The starting design is an antibody Fv that sits against a mostly helical face of the probable leucocin-A immunity protein from Leuconostoc gelidum, with VH making nearly all the contacts.

Target: MRKNNILLDDAKIYTNKLYLLLIDRKDDAGYGDICDVLFQVSKKLDSTKNVEALINRLVNYIRITASTNRIKFSKDEEAVIIELGVIGQKAGLNGQYMADFSDKSQFYSIFER

Starting design: VH: QVQLQESGPGLVKPSETLSLTCTVSGFSDDRYNDHWVRQAPGKGLEWLGVITAFKIPIYNTPFTSRLTISVDTSKNQFSLKLSSVTAADTAVYYCARADLREIDHWGQGTLVTVSS VL: EIVLTQSPDFQSVTPKEKVTITCRASQSVGKKLHWYQQKPDQSPKLLIKHASELESGIPSRFSGSGSGTDFTLTINSLEAEDAATYYCQQSDSEIQTFGQGTKLEIK

Here is the predicted structure of the unmutated complex.
């Protein structure tokens, strides 16, 4: 694995980029929730012990929220979400373990930690 | 309600660093983007850069080697440093805030003159 | 870089006239184009956001239209206080840009 600083820097860049792409639509169904989650993730990036797992949960949230609200991302938005997905996929088994039954409230309350 | 005030020296010598601070007061949540924009005498507005709500600076291409934008959240301040200035950097400098992407709050502007 | 070209650079107009200012982008910016008014010796002020949304507190004689590359600011019945320089700005790119400005004077 490359240094955590490289993954952290990429996570910051791509979460920031996606936020800027979506913020003008924050009042539309689902977009506001995604923007809120992006902001909360940005506040946790420097303190998280596992950047990959946090980003994996973020990408899963984005995809579920988009499906629920029938959001179709633009080409540019989708490209950024894919880059975040690459970071999140590096969580591998650790990301699956973190999403497991170790703390069910943690899965539903990602932003209360 | 949100008010922005630029402060810093009005005169800077060539080759030195121009340094400005913007103090923000009034109600604001923490989800804003803070901009620097300048205007040379008799000229149009020139966007210098932004520090985003995610604390990520983005600089206009001509300034990437000389410009630093930073934030001090404990003082509700953000700052501009422009190194290696010349007479071409003489301008009124505005700090500004955007709750979204469009800039909706502007400071009064401060003239900075680059002269020997 | 997205270049914004305004037209005209300067216009002298009679009160009560309809005034049209255009902004052309070098590539599509969707509706992420905004208009600012700058009166002499004052800071810019946001007039129109997202091509056509009037900012709170701005008189209804101001309106905006357009999408993609071609945008228009309209002042339906010009008043003396509208003498100012008008700028368009795009926020589609992470690097934002302003048009060169349109100076509007009242005869």
């Amino acid at each position: 694995m490359r240094k955590n600083n490289i993954l952290l820097d990429d996570a910051k860049i791509y979460t920031n980029k996606l936020y800027l792409l979506l913020i003008d639509r924050k009042d539309d169904a689902g977009y506001g929730d995604i923007c809120d989650v992006l902001f909360q993730v940005s506040k946790k990036l420097d303190s998280t012990k596992n950047v990959e797992a946090l980003i994996n949960r973020l990408v899963n949230y984005i995809r579920i929220t988009a499906s629920t609200n029938r959001i179709k991302f633009s080409k540019d938005e989708e490209a950024v979400i894919i880059e975040l997905g690459v970071i999140g996929q590096k969580a591998g088994l650790n990301g699956q373990y973190m999403a497991d039954f170790s703390d069910k409230s943690q899965f539903y309350s990602i932003f209360e930690r | 309600q949100v008010q922005l005030q630029e402060s810093g020296p009005g005169l800077v010598k060539p080759s030195e660093t121009l340094s400005l601070t913007c103090t923000v007061s009034g109600f604001s949540d923490d989800r804003y983007n803070d901009h620097w924009v300048r205007q040379a005498p008799g000229k149009g507005l020139e966007w210098l850069g932004v520090i985003t709500a995610f604390k990520i600076p983005i600089y206009n291409t001509p300034f990437t080697s000389r410009l630093t934008i930073s934030v001090d959240t404990s003082k509700n301040q953000f700052s501009l440093k422009l190194s290696s200035v010349t007479a071409a950097d003489t301008a009124v400098y505005y700090c500004a805030r955007a709750d979204l992407r469009e800039i909706d709050h502007w400071g009064q502007g401060t003239l900075v003159t680059v002269s020997s | 870089e997205i270049v914004l070209t305004q037209s005209p650079d300067f216009q002298s107009v009679t009160p009560k006239e309809k005034v049209t200012i255009t902004c052309r982008a070098s590539q599509s910016v969707g509706k992420k184009l905004h208009w600012y008014q700058q009166k002499p010796d004052q800071s810019p002020k946001l007039l129109i956001k997202h091509a056509s949304e009037l900012e709170s507190g701005i008189p209804s004689r101001f309106s905006g239209s357009g999408s993609g590359t071609d945008f228009t600011l309209t002042i339906n019945s010009l008043e003396a206080e509208d003498a100012a320089t008008y700028y368009c700005q795009q926020s589609d790119s992470e690097i934002q840009t302003f048009g060169q400005g349109t100076k509007l004077e009242i005869k």

Numbering is sequential along each chain, and residues without a VH or VL label are the target's. VH Phe54 rests among Thr15, Asn16, Tyr19, Leu38, Phe39 and Ser42. CDR-H1 lies over Asp36 and Phe39, while CDR-H3 reaches from Leu20 to the loop carrying Asp24 and Lys26. Every structure and effect on binding here is a prediction model's presumably sensible estimate, and none was measured. Each step is compared with the parent sequence, the best design so far.

## Step 1: VH N33I

Computed binding goes up with VH N33I in CDR-H1, and the swap is kept. Asparagine only grazes the target's Leu20, whereas isoleucine packs against it. A nonpolar side chain probably makes a better cover for leucine than an amide does.

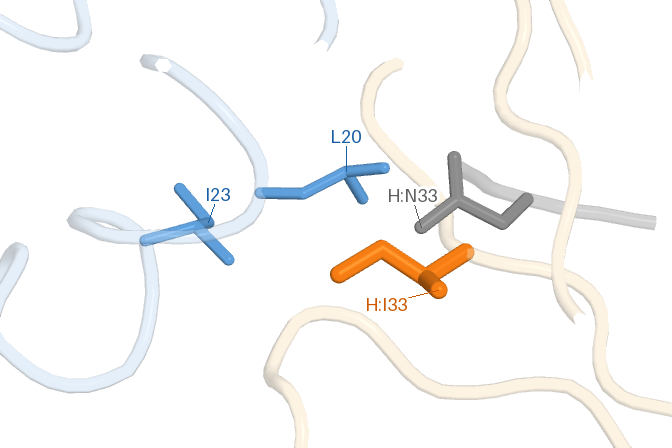
VH N33I near target Leu20 and Ile23, with the old side chain gray, the new one orange and target residues blue. Only one of the repeated predictions is pictured each time, with dashes for its possible hydrogen bonds; the text follows the consensus of the predictions, so the two can differ.

## Step 2: VH T52F

Predicted affinity is far lower with VH T52F in CDR-H2, so threonine stays. It hydrogen-bonds to Asn16 and lies against Leu20. Phenylalanine lacks the hydroxyl and may be too bulky, though this variant's placement is too uncertain to interpret.

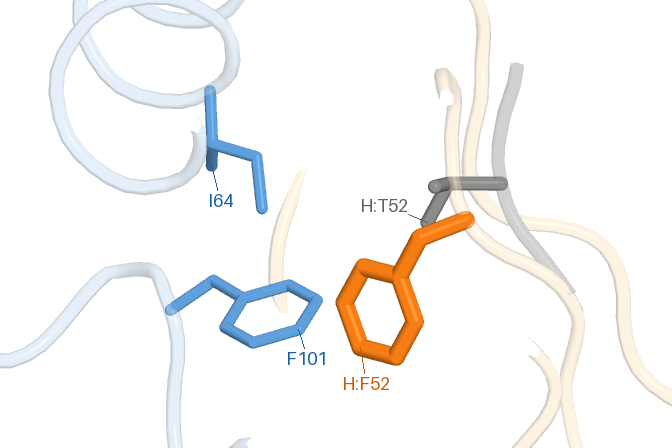
VH T52F, with the old binder laid onto the new pose and target Ile64 and Phe101 drawn.

## Step 3: VH R31Q and L100K

Together, VH R31Q and L100K are predicted to be helpful, and both enter the parent sequence. VH Gln31 trades arginine's salt bridge with Asp36 for hydrogen bonds to Asp36 and Tyr19, still touching Phe39. In CDR-H3, VH Lys100 gives up leucine's contact with Ile23 but reaches Asp24 and forms a salt bridge with Asp27. A positive charge plausibly suits those two acids, although neither swap can be credited alone.

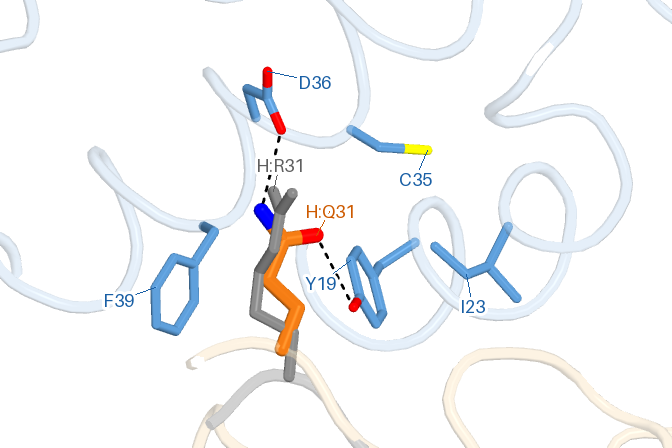
VH R31Q with target Tyr19, Ile23, Cys35, Asp36 and Phe39.

## Step 4: VH D99E and K100E

With VH D99E and K100E, computed binding goes down, and neither is kept. VH Glu99 preserves the aspartate's salt bridge to Lys26. VH Glu100, however, loses the bridge to Asp27 and puts negative charge beside both Asp24 and Asp27, making repulsion a likely cause.

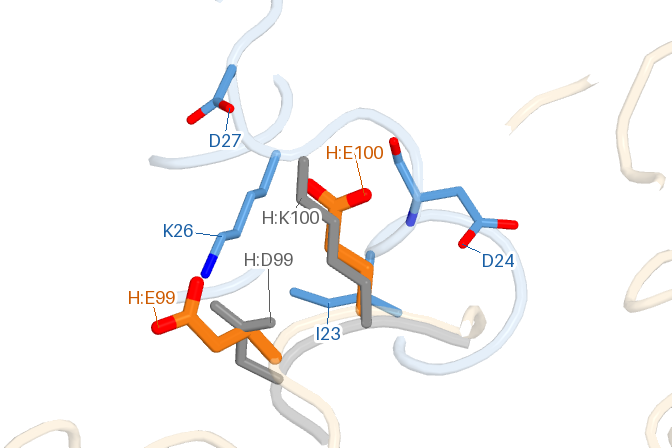
VH K100E and D99E with target Ile23, Asp24, Lys26 and Asp27.

## Step 5: VH D99P and K100E

Pairing VH D99P with K100E is predicted to be harmful, so the parent sequence stands. VH Pro99 cannot form the salt bridge to Lys26. VH Glu100 picks one up, but again sits near Asp24 and Asp27, which may outweigh that gain.

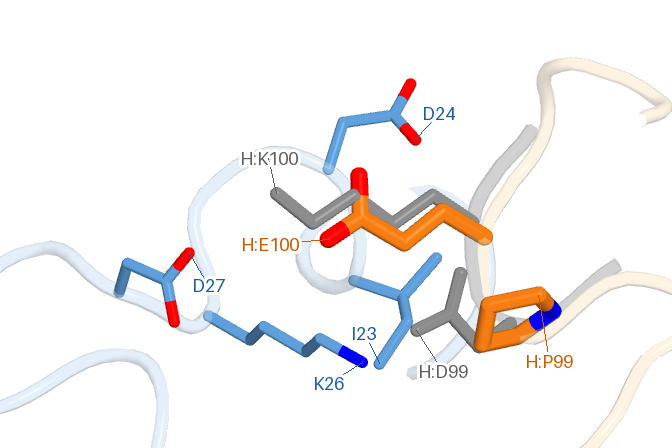
VH K100E and D99P with target Ile23, Asp24, Lys26 and Asp27.

## Step 6: VH Q31W and K100N

VH Q31W with K100N sends computed binding sharply down, and both are dropped. VH Trp31 spreads across Tyr19, Ile23, Lys26, Cys35 and Asp36, but makes none of glutamine's hydrogen bonds. VH Asn100 has little contact and no bridge to Asp27. Broader packing apparently cannot replace these polar interactions, though either swap could be responsible.

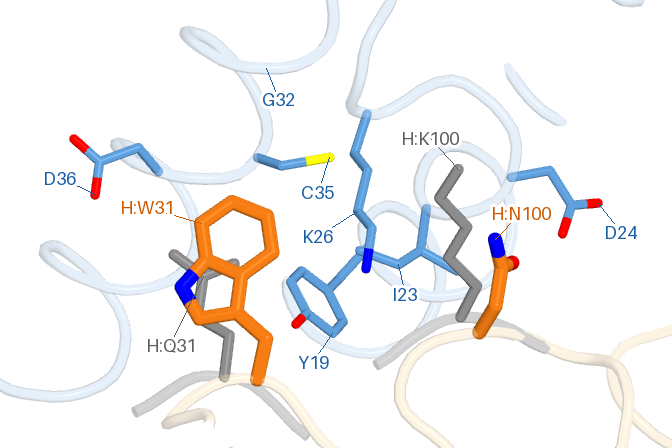
VH Q31W and K100N amid target residues including Tyr19, Ile23, Asp24, Lys26 and Asp36.

## Step 7: VH F54E

The CDR-H2 swap VH F54E is predicted to be very harmful and is discarded. Phenylalanine fills the site lined by Tyr19, Leu38 and Phe39, while the glutamate variant cannot be placed reliably. Losing the ring and burying a charge among those side chains would both be expected to cost binding.

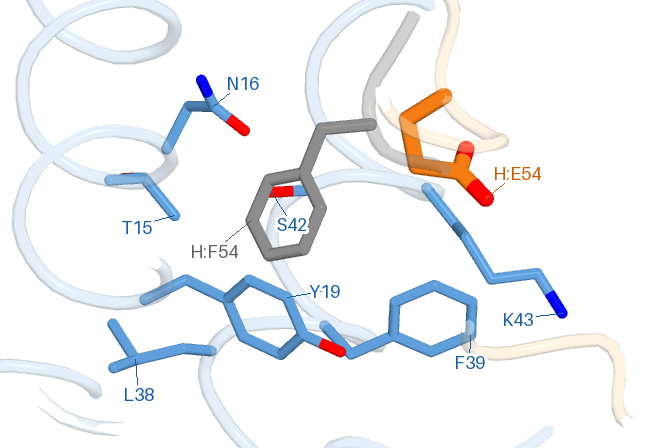
VH F54E with target residues including Thr15, Asn16, Tyr19, Leu38, Phe39 and Ser42.

## Step 8: VH A53P and D99P

VH A53P and D99P leave predicted affinity about the same, and the parent sequence is retained. VH Pro53 adds Tyr19 to alanine's contact with Phe39, while VH Pro99 gives up the Lys26 salt bridge. Either that bridge matters little or gains around CDR-H2 offset it. This also hints that VH K100E was the costlier swap in step 5.

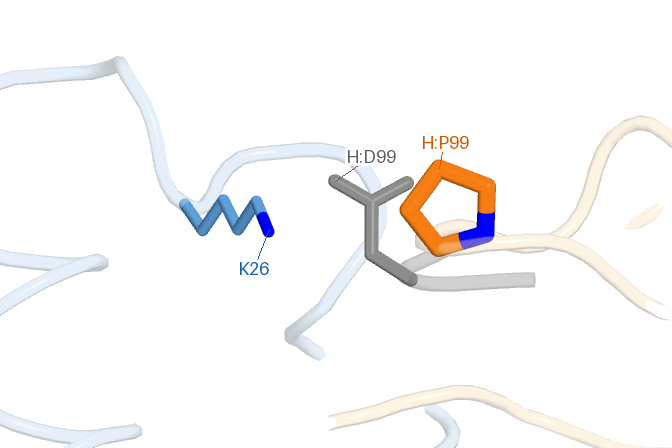
VH D99P beside target Lys26.

## Step 9: VH E102Q

In CDR-H3, VH E102Q is predicted to be harmless, but brings no gain and is not adopted. Glutamine removes a negative charge near Asp24 and hardly meets that residue. VL Ser91 gains a hydrogen bond to Asp24, and VL Lys32 a salt bridge to Glu77. These changes look favorable, so the contacts do not explain the flat result.

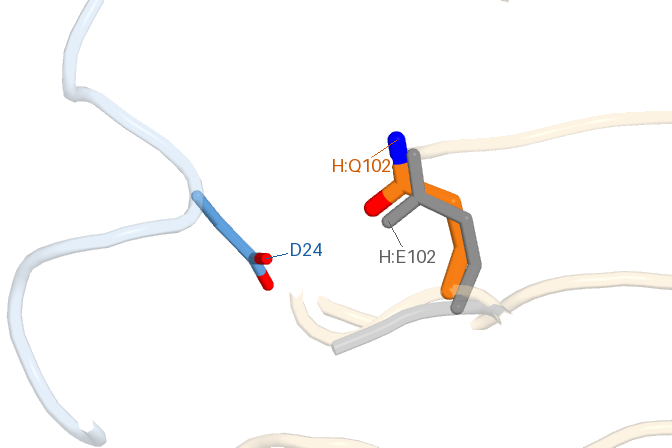
VH E102Q beside target Asp24.

## Step 10: VL S91K

Computed binding goes down steeply with VL S91K in CDR-L3, so serine remains. A lysine near Asp24 sounds attractive, yet like serine it only brushes that acid. Meanwhile VH Asp99 loses its bridge to Lys26 and VH Lys100 its contact with Asp24. The longer side chain may be disturbing CDR-H3.

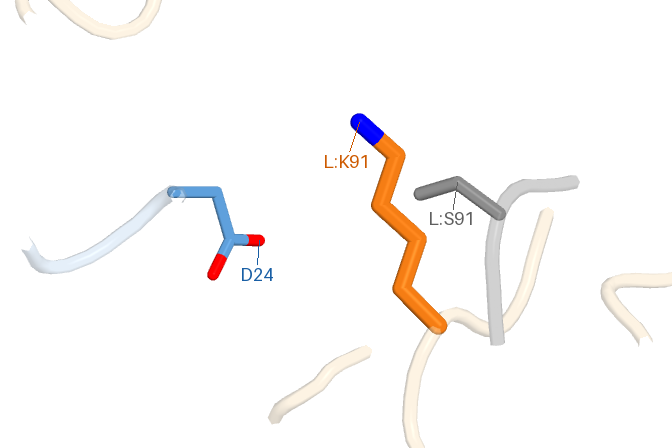
VL S91K beside target Asp24.

## Step 11: VH Q31N

After VH Q31N, computed binding is essentially unchanged, and glutamine stays. Asparagine keeps the hydrogen bonds to Tyr19 and Asp36, loses contact with Phe39 and adds a backbone hydrogen bond with Lys26. The amide seems to matter more here than the exact length.

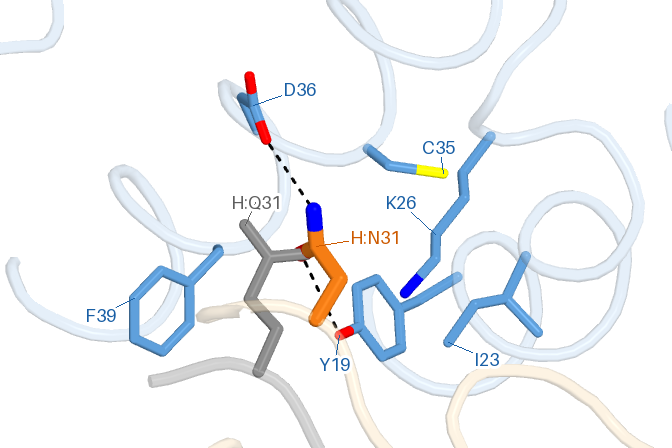
VH Q31N with target Tyr19, Ile23, Lys26, Cys35, Asp36 and Phe39.

## Step 12: VH I56D and R101Q

Predicted affinity is lower with VH I56D and R101Q, and the pair is set aside. VH Asp56 makes a backbone hydrogen bond with Asn16 but lacks isoleucine's packing against Lys12 and Asn16. VH Gln101 keeps arginine's backbone hydrogen bonds with Leu20 and Asp24, yet no longer packs against Leu20. Lost packing at either position could account for the drop.

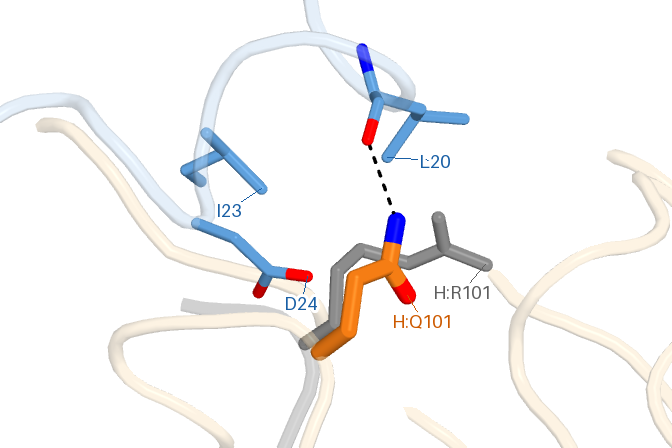
VH R101Q with target Leu20, Ile23 and Asp24.

## Step 13: VH R101N

On its own, VH R101N is predicted to be harmful, so arginine is kept. Asparagine preserves the backbone hydrogen bonds and even adds a hydrogen bond to Asp24, but stops packing against Leu20 and Ile23. Arginine's long stem probably earns its place by covering this nonpolar patch, and its charge may also help near Asp24.

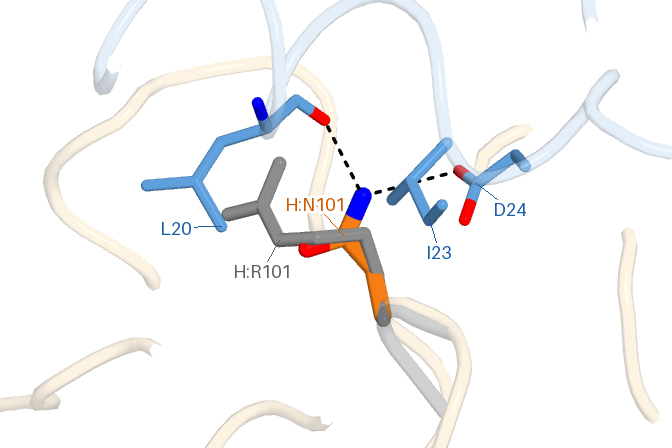
VH R101N with target Leu20, Ile23 and Asp24.

## Step 14: VH K100R

With VH K100R, computed binding goes up slightly, and the swap joins the parent sequence. Arginine keeps lysine's contacts with Asp24 and Lys26 and its bridge to Asp27. Its charge also comes close to Lys26, which loses its bridge to VH Asp99. The contacts give no clear reason for the small gain.

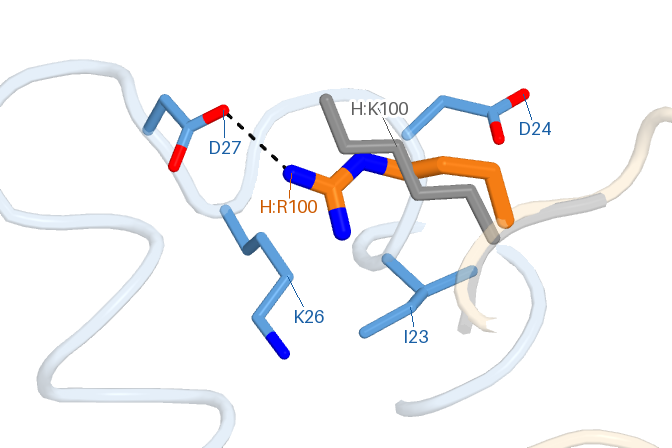
VH K100R with target Ile23, Asp24, Lys26 and Asp27.

## Step 15: VH D30L and VL H50V

Combining VH D30L with VL H50V lowers predicted affinity, and neither is carried forward. VH Leu30 lies against Phe39 just as aspartate does. In CDR-L2, VL Val50 loses histidine's contact with Asp24 and finds no stable replacement. That loss is a plausible cause, but the two swaps are not separated.

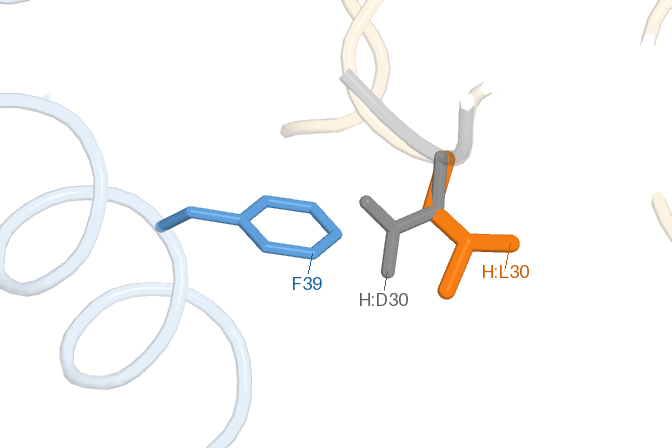
VH D30L beside target Phe39.

## Step 16: VH I33F

VH I33F leaves computed binding about level, so isoleucine stays. The ring keeps the Leu20 contact and extends to Tyr19 and Ile23, while VH Thr52 loses its own contact with Leu20. Either nonpolar side chain seems to serve, with no net reward for extra size.

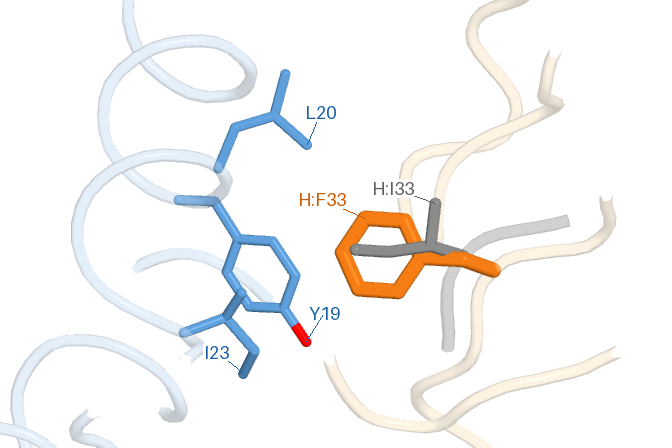
VH I33F with target Tyr19, Leu20 and Ile23.

## Step 17: VH F54I

Predicted affinity is far lower with VH F54I, and phenylalanine is retained. Isoleucine still touches Thr15, Asn16, Tyr19 and Ser42, but falls short of Leu38 and Phe39. Being nonpolar is apparently not enough, and the site seems to need the ring's reach and shape.

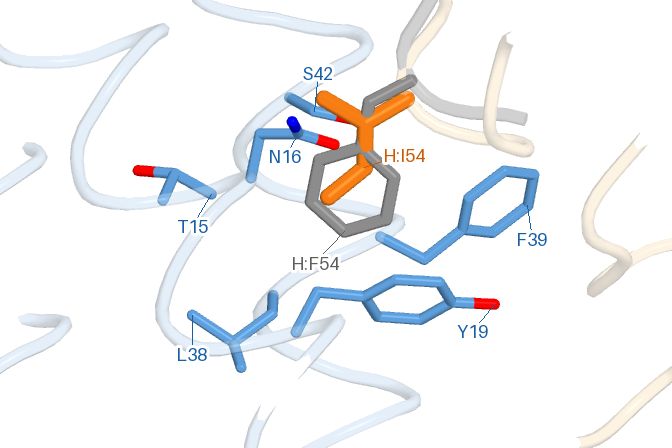
VH F54I with target Thr15, Asn16, Tyr19, Leu38, Phe39 and Ser42.

## What the target wants

The best design of the series carries VH R31Q, N33I and L100R. Its predicted affinity is far higher than that of the start, and its interface is modelled with confidence.

Final design: VH: QVQLQESGPGLVKPSETLSLTCTVSGFSDDQYIDHWVRQAPGKGLEWLGVITAFKIPIYNTPFTSRLTISVDTSKNQFSLKLSSVTAADTAVYYCARADRREIDHWGQGTLVTVSS VL: EIVLTQSPDFQSVTPKEKVTITCRASQSVGKKLHWYQQKPDQSPKLLIKHASELESGIPSRFSGSGSGTDFTLTINSLEAEDAATYYCQQSDSEIQTFGQGTKLEIK

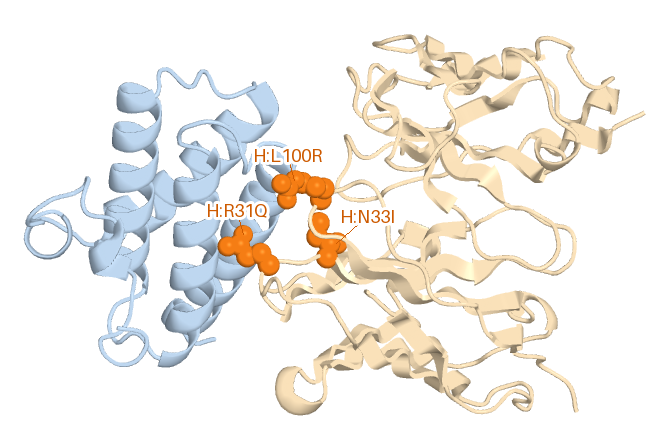
The final complex, with the target pale blue, the binder pale orange and side chains that differ from the start as orange spheres.

The predictions favor phenylalanine at VH 54, reaching Leu38 and Phe39, beside a small hydrogen-bonding threonine at VH 52. Around Leu20 and Ile23, they favor a nonpolar side chain at VH 33 and a long arginine at VH 101. The polar preferences rest partly on paired swaps, and point to an amide at VH 31 for Tyr19 and Asp36, and a positive charge at VH 100 for Asp27, with arginine slightly ahead of lysine.

They argue against replacing the ring at VH 54 with an acid or a smaller nonpolar group, putting a bulky ring at VH 52, shortening VH 101 or introducing lysine at VL 91. An acid at VH 100 and tryptophan at VH 31 also look best avoided, though each appears only alongside another swap.